Interviewer: The target is a cysteine methyltransferase from Microbulbifer: MLTAICQVLARIPVGHVITYGDLAAMAGYPRAARRAGQALRQLPADTTLPWHRVINAQGRISVPEPAAGRQRERLEQEGVIAIGGRIDLARFRWQP

The starting nanobody, numbered sequentially along its chain, is: QVQLQESGGGLVQAGGSLRLSCAASGSTFIMVLTGWYRQAPGKQRELLASIARGGNTFYADSVKDRFTISRDNAKNTVYLQINSLKPEDTAVYYCNSFIRSSSGEIAEYWGQGTQVTVSS

Here is the predicted structure of the unmutated complex.
């Protein structure tokens, strides 16, 4: 599972996001959004993989602080906008 | 209060060039995503180009070979270089920016627009 997750992560373009459900489905594990999220926590702290481009189905960052702040900053560097804490998935969702 | 001011519009002959500027003024802030739109009379406003804080850019297919967006972080200014202008480029050009204030909140801002008129 983790290898397939990393392959999908590497393909997410700058300035786009996917949901945990999208990540799981693209990795070959449909309906495994929770497991995909758990797999992301196994990544090294210094990873270059764009885990910051994965958000929940409501368009929100769901990890606890201080990781939430780091994710928000990386997304903003790419121009991904959250208004009232919500990212507009219609605008920013990657559609491969 | 943050304000966006466009400048650099005017009358130009077909084949000519203009450089539009969008300057943000006001309190301490960060321009997170800034874009240029245009609207011709009787038409819908269309996105032409945008630039993210980190430098990533987007261009509409209709202009990507002729228009270049850039930014100067020291001046809080975003530029649109518009080359090889055609009469159909005649429109009011608007700057749009999502700006993070010192309070940490992001809000959307629009400039007043600058007229670009291309004569044949």
């Amino acid at each position: 599972m983790l290898t397939a997750i990393c392959q999908v992560l590497a393909r997410i373009p700058v300035g786009h996001v996917i949901t945990y459900g999208d990540l799981a489905a693209m990795a070959g594990y449909p309906r495994a959004a929770r497991r995909a999220g758990q797999a992301l926590r196994q990544l090294p702290a210094d990873t270059t993989l764009p885990w910051h481009r994965v958000i929940n189905a409501q368009g929100r960052i769901s990890v606890p602080e201080p990781a939430a702040g780091r994710q928000r900053e990386r997304l903003e560097q790419e121009g991904v906008i959250a208004i009232g804490g919500r990212i507009d998935l219609a605008r920013f969702r990657w559609q491969p | 209060q943050v304000q966006l001011q466009e400048s650099g519009g005017g009358l130009v002959q077909a084949g000519g060039s203009l450089r539009l500027s969008c300057a943000a003024s006001g309190s301490t802030f960060i321009m997170v995503l800034t874009g240029w739109y245009r609207q011709a009379p009787g038409k819908q406003r269309e996105l032409l180009a945008s630039i993210a804080r980190g430098g990533n850019t987007f261009y509409a297919d209709s202009v990507k070979d002729r228009f270049t967006i850039s930014r100067d972080n020291a001046k809080n200014t975003v530029y649109l270089q518009i080359n090889s202008l055609k009469p159909e480029d005649t429109a009011v050009y608007y700057c749009n920016s999502f700006i993070r204030s010192s309070s940490g909140e992001i809000a959307e801002y629009w400039g007043q627009g600058t007229q670009v008129t291309v004569s044949s």

Designer: All the structures and binding effects here are computed, and none has been measured.

Interviewer: What happens with L33→F, in the binder's CDR1?

Designer: It is predicted to impair binding. In the parent, the best design so far, L33 rests against the target's G79 and I81. With phenylalanine, no reliable binding pose emerges, perhaps because the rigid ring fits poorly there.

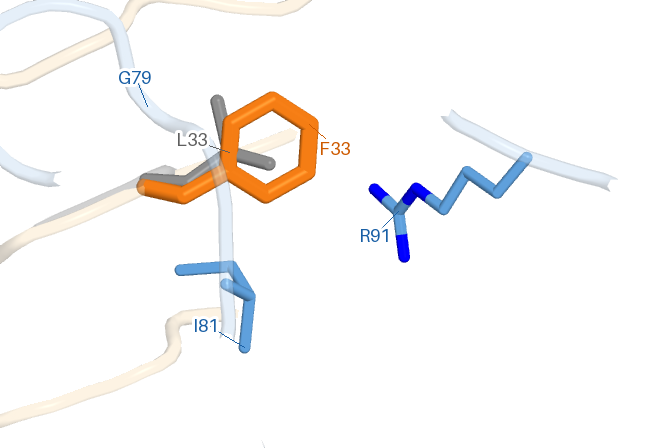
L33→F overlaid on the parent's pose near target G79, I81 and R91, with the old side chain gray, the new one orange and target residues blue. Dashes in these pictures mark polar contacts in a single prediction; the description keeps to bonds found in a majority of the models.

Interviewer: And G54→S, in CDR2?

Designer: This candidate is also predicted to impair binding. The parent's G54 makes a backbone-to-backbone hydrogen bond with target Q77, while the serine version has no dependable pose. Adding a side chain restricts the backbone, which may matter in this version of the loop.

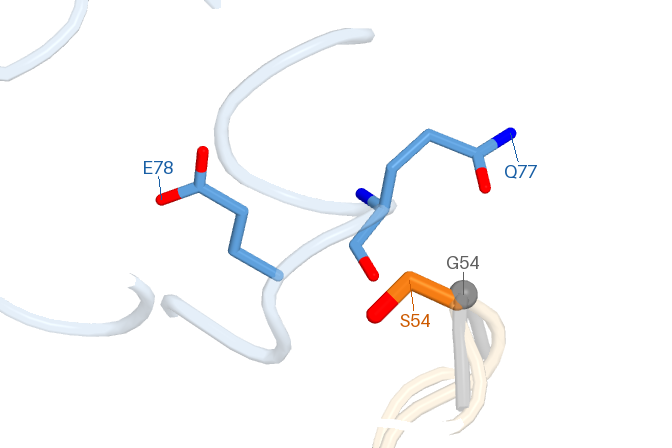
G54→S overlaid on the parent's pose near target Q77 and E78.

Interviewer: How does L33→Y fare?

Designer: The substitution is predicted to impair binding. Leucine's fit against target G79 and I81 gives way to an uncertain placement of the binder. Tyrosine's hydroxyl evidently does not make an aromatic ring acceptable here.

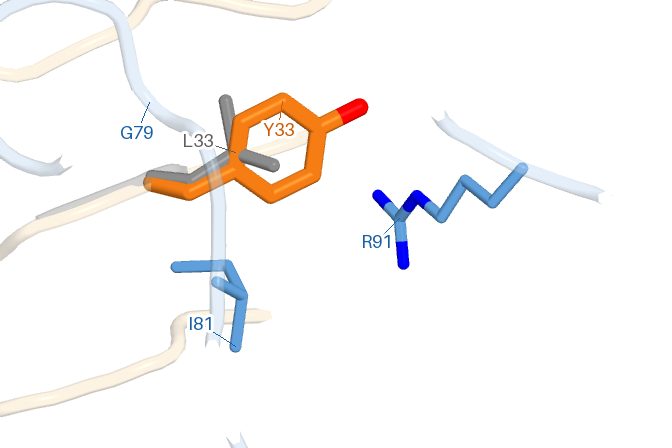
L33→Y overlaid on the parent's pose near target G79, I81 and R91.

Interviewer: What about G54→A/I106→D?

Designer: The pair is predicted to impair binding. The parent's G54 bonds to target Q77, and I106, in CDR3, lies against target I83; the candidate finds no convincing pose. Aspartate is a poor partner for a hydrophobic side chain, but either substitution could be responsible.

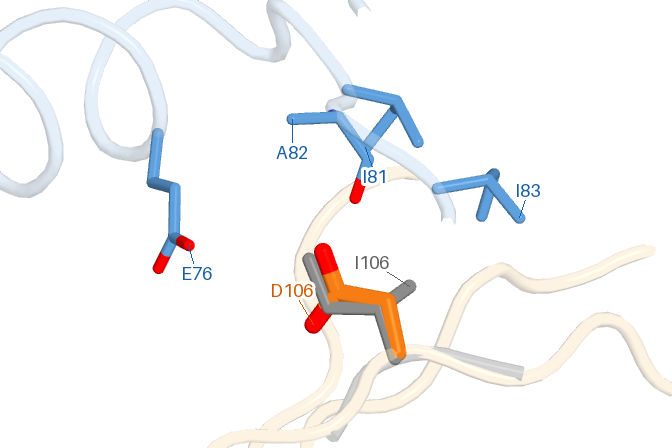
I106→D overlaid on the parent's pose near target E76, I81, A82 and I83.

Interviewer: What does L33→I do?

Designer: It is predicted to impair binding, leaving no trustworthy pose in place of leucine's contacts with target G79 and I81. Isoleucine is the same size but branches nearer the backbone, so shape seems to matter as well as hydrophobicity.

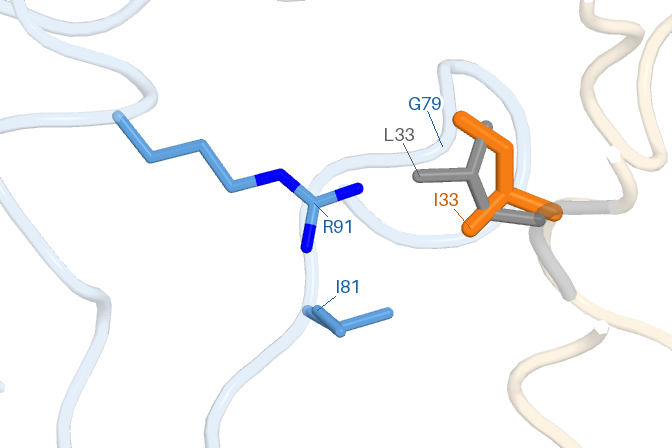
L33→I near target G79, I81 and R91.

Interviewer: And L33→V/N56→L?

Designer: Predicted binding is essentially unchanged, so the parent stays. The shorter V33 keeps target G79 but no longer reaches I81. In CDR2, L56 touches target V14, as asparagine does. A better hydrophobic match there might offset the loss at 33, though this candidate cannot separate the effects.

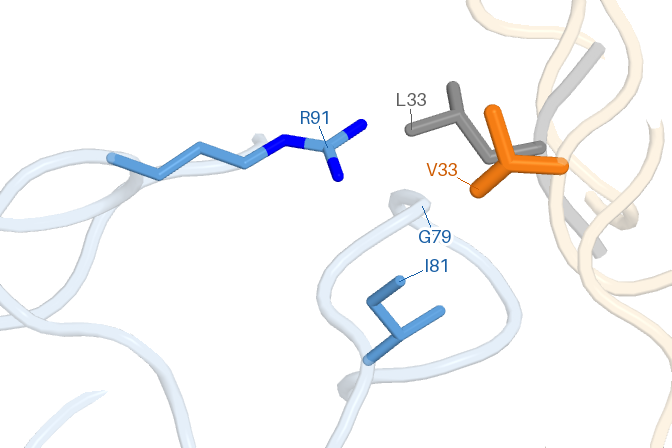
L33→V near target G79, I81 and R91.

Interviewer: What comes of F98→V/R100→K/I106→R, all in CDR3?

Designer: Together they are predicted to impair binding. In the parent, F98 covers target I81 and I83, I106 meets I83, and R100 forms a salt bridge with E76 while sitting near the like-charged R72. The candidate has no clear pose. Shrinking one hydrophobic residue and charging another could strip the cover from those isoleucines, but no single cause is isolated.

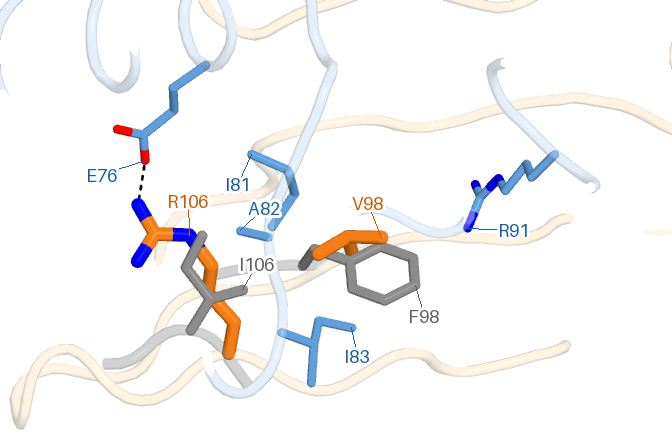
I106→R and F98→V near target E76, I81, A82, I83 and R91.

Interviewer: How about G54→T/I106→A?

Designer: This combination is predicted to impair binding. The pose becomes uncertain, so neither the bond from 54 to target Q77 nor the contact from 106 to target I83 can be assessed. Threonine may constrain the loop, alanine may be too short, or both.

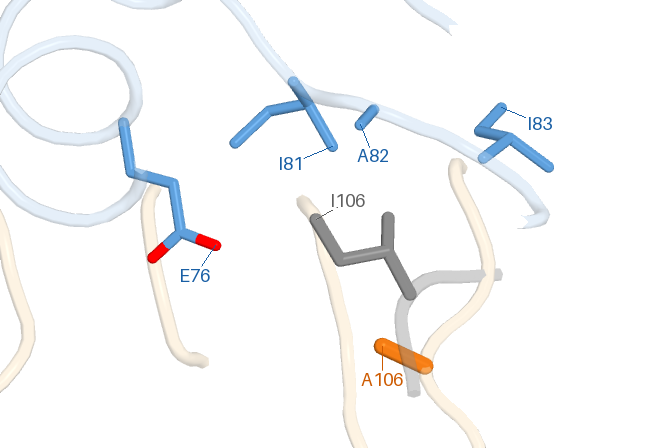
I106→A near target E76, I81, A82 and I83.

Interviewer: What is the result of V32→L/F98→Y?

Designer: It is predicted to improve binding, and becomes the parent. In CDR1, V32 touches target E76 and I81, whereas L32 here touches only I81. Y98 retains the ring's contacts with I81 and I83, and adds packing and a hydrogen bond with target R91. The binder's R100 also no longer sits close to target R72. The new bond and reduced repulsion are plausible reasons, though the credit belongs to the pair.

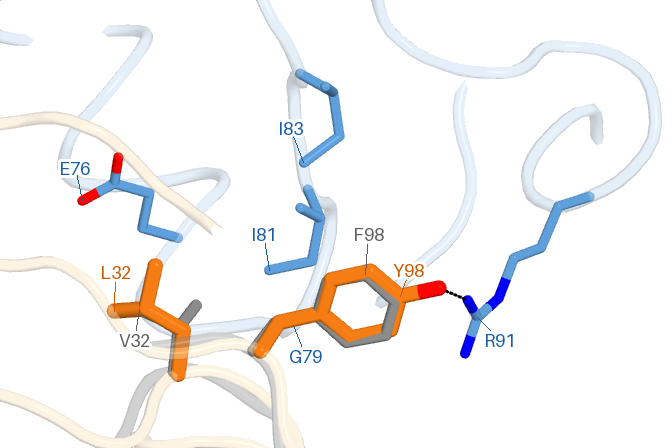
F98→Y and V32→L near target E76, G79, I81, I83 and R91.

Interviewer: And R53→H, in CDR2?

Designer: That is predicted to impair binding severely. The parent's R53 forms a salt bridge with target E73, and the histidine version yields no credible pose. Being shorter and mostly uncharged, histidine probably cannot replace that bridge.

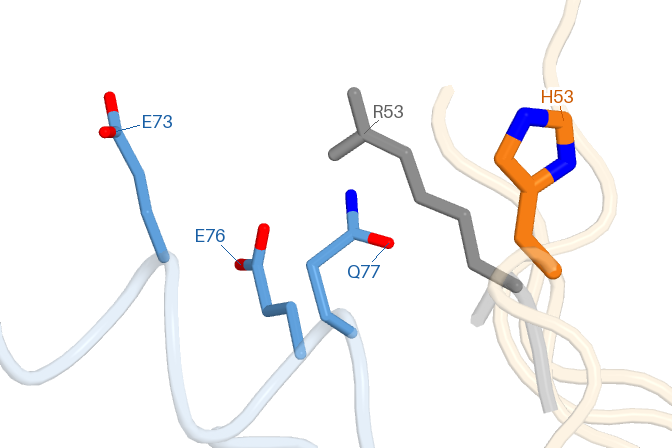
R53→H near target E73, E76 and Q77.

Interviewer: What does F58→N do?

Designer: This CDR2 substitution is predicted to improve binding and is carried forward. Neither residue touches the target consistently, and the binder's I106 loses a contact with target I81. The contacts do not explain the gain.

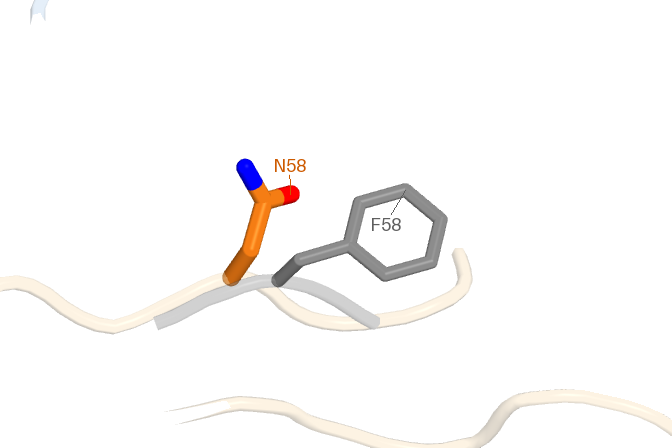
F58→N, with no target residue close enough to be drawn.

Interviewer: How does L33→V do alone, on this parent?

Designer: Here it is predicted to impair binding sharply. Leucine spans target G79 and I81, while valine leaves the binder without a settled pose. Its shorter reach may be the problem. The earlier neutral result involved both N56→L and a different parent.

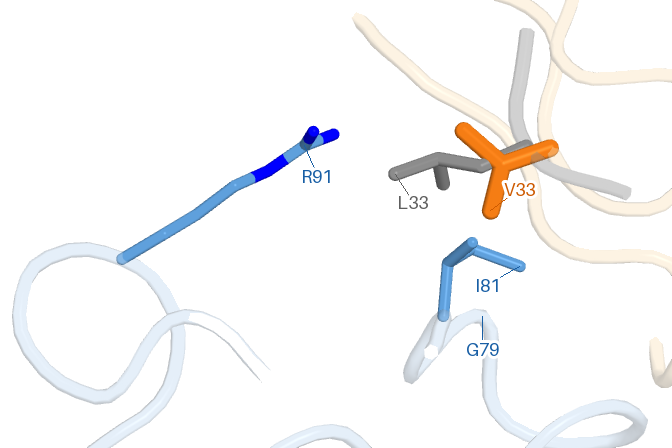
L33→V near target G79, I81 and R91.

Interviewer: And L33→I on this parent?

Designer: Again, it is predicted to impair binding. This time there is a pose to read: I33 keeps target G79 but loses I81. That supports the idea that leucine's shape lets it reach both.

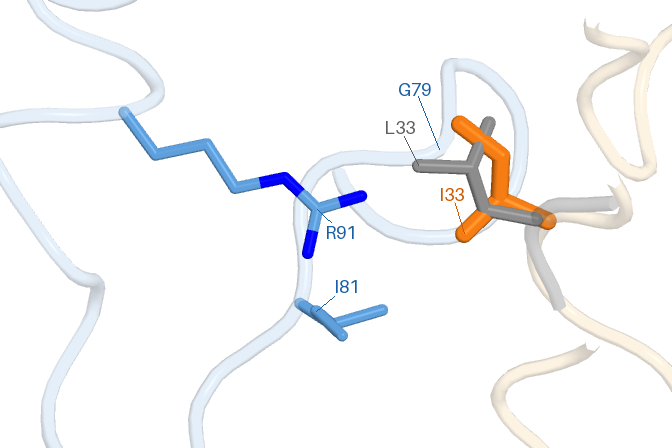
L33→I near target G79, I81 and R91.

Interviewer: What happens with G54→S/N56→I/A107→S?

Designer: The trio is predicted to improve binding and becomes the parent. Like glycine, S54 hydrogen-bonds to the backbone of target Q77, and it also packs against that residue. I56 keeps V14 and adds E78. In CDR3, S107 grazes target I83, where alanine has no lasting contact.

Elsewhere, the binder's L33 and Y98 gain target F92, and framework Y37 hydrogen-bonds to R91. Meanwhile, binder A52 leaves E78, and R53 loses both its bridge to E73 and its contact with Q77. This suggests that the binder settles a little differently. Serine alone at 54 is unfavorable in the starting design, so its effect appears to depend on context.

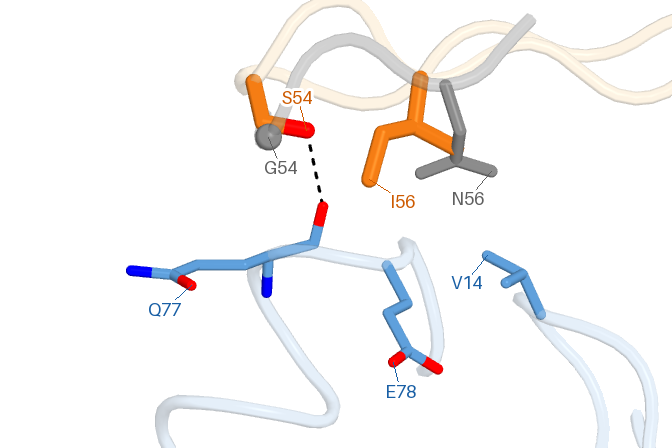
N56→I and G54→S near target V14, Q77 and E78.

Interviewer: What about Y98→R?

Designer: It is predicted to impair binding greatly. The parent's tyrosine lies against target I81, I83 and F92, and arginine gives no reliable pose. A flexible, charged chain probably suits this hydrophobic patch poorly, especially with the target's positive R91 nearby.

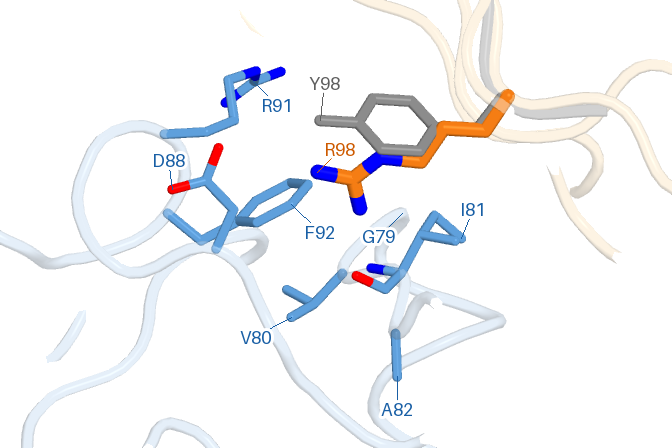
Y98→R overlaid on the parent's pose near target G79, V80, I81, A82, D88, R91 and F92.

Interviewer: And M31→E, in CDR1?

Designer: The substitution is predicted to improve binding, so it joins the parent. Neither methionine nor glutamate makes a persistent contact with the target, and the reason remains unclear.

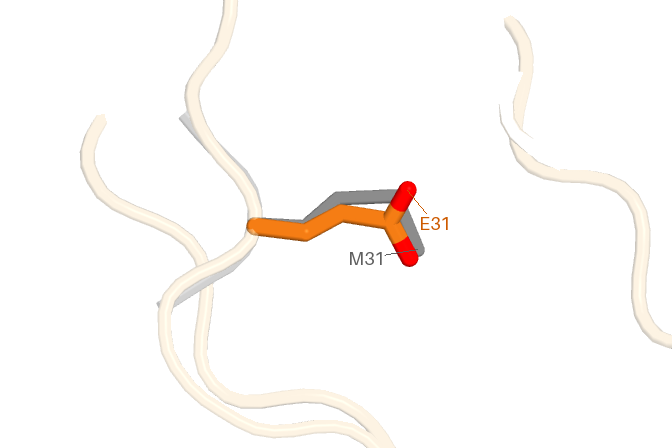
M31→E, with no target residue close enough to be drawn.

Interviewer: How does L32→N/R100→K/S107→D fare?

Designer: This candidate is predicted to impair binding substantially. In the current parent, L32 touches both target E76 and I81, but N32 holds neither. K100 only brushes E76, where arginine makes a salt bridge. D107 loses serine's faint contact with I83, and the binder's Y98 loses target F92. Both hydrophobic packing and charge pairing suffer, so the blame cannot be placed on one substitution.

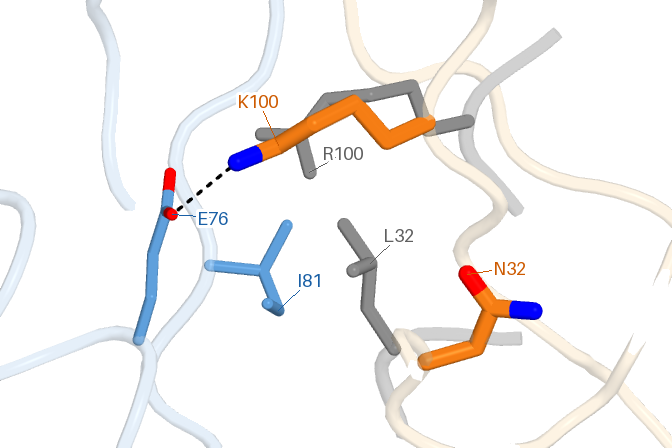
L32→N and R100→K near target E76 and I81.

Interviewer: What about S50→W/I56→W/I106→W?

Designer: They are predicted to impair binding heavily. In the parent, CDR2's S50 just skims target R91, I56 meets V14 and E78, and I106 rests on I81. With the tryptophans, no convincing pose appears. Crowding is a reasonable guess, though which ring causes it is unknown.

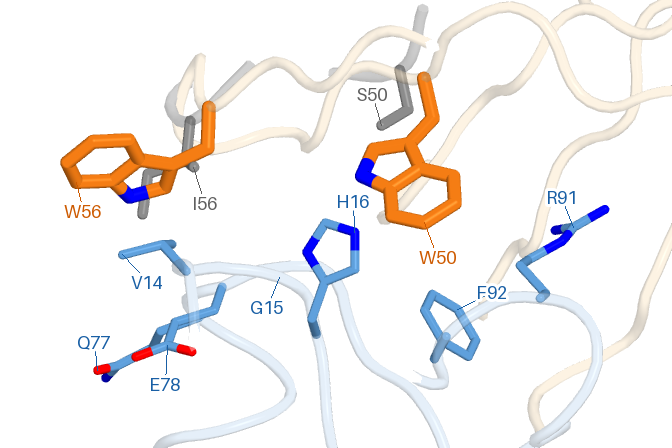
I56→W and S50→W near target V14, G15, H16, Q77, E78, R91 and F92.

Interviewer: Which design comes out best overall?

Designer: The one carrying M31→E/V32→L/G54→S/N56→I/F58→N/F98→Y/A107→S. It is predicted to bind far better than the starting design, and its modelled interface is confident.

Its sequence is: QVQLQESGGGLVQAGGSLRLSCAASGSTFIELLTGWYRQAPGKQRELLASIARSGITNYADSVKDRFTISRDNAKNTVYLQINSLKPEDTAVYYCNSYIRSSSGEISEYWGQGTQVTVSS

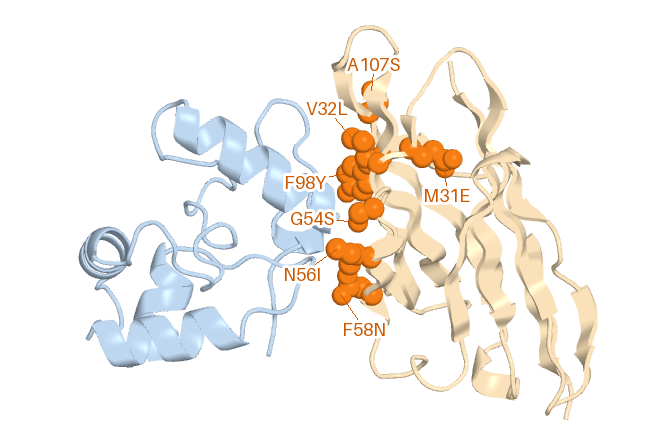
The whole final complex, with the target pale blue, the binder pale orange and side chains that differ from the start as orange spheres.

Interviewer: What does this target want from a binder?

Designer: The predictions favor hydrophobic cover centered on target I81, which the binder's L32, L33, Y98 and I106 all touch. Leucine is preferred at 33, where it also meets G79 and F92, and an aromatic ring at 98 extends the cover to I83 and F92. On the CDR2 side, a medium-sized hydrophobic residue at 56 fits against target V14 and E78.

Around this core, they favor specific polar pairings: binder R100 with target E76, S54 with the backbone of Q77, and Y37 with R91, against which framework L47 also packs. Polar residues at 31 and 58 are favored for reasons the contacts do not reveal.

They argue against aromatic rings, isoleucine or a lone valine substitution at 33, arginine at 98, and several tryptophans at once. Histidine at 53 is unfavorable while arginine there bridges to target E73, although the final design lacks that bridge. Replacing I106, shortening R100 to lysine and making 32 polar also look risky, but that evidence comes only from combined substitutions.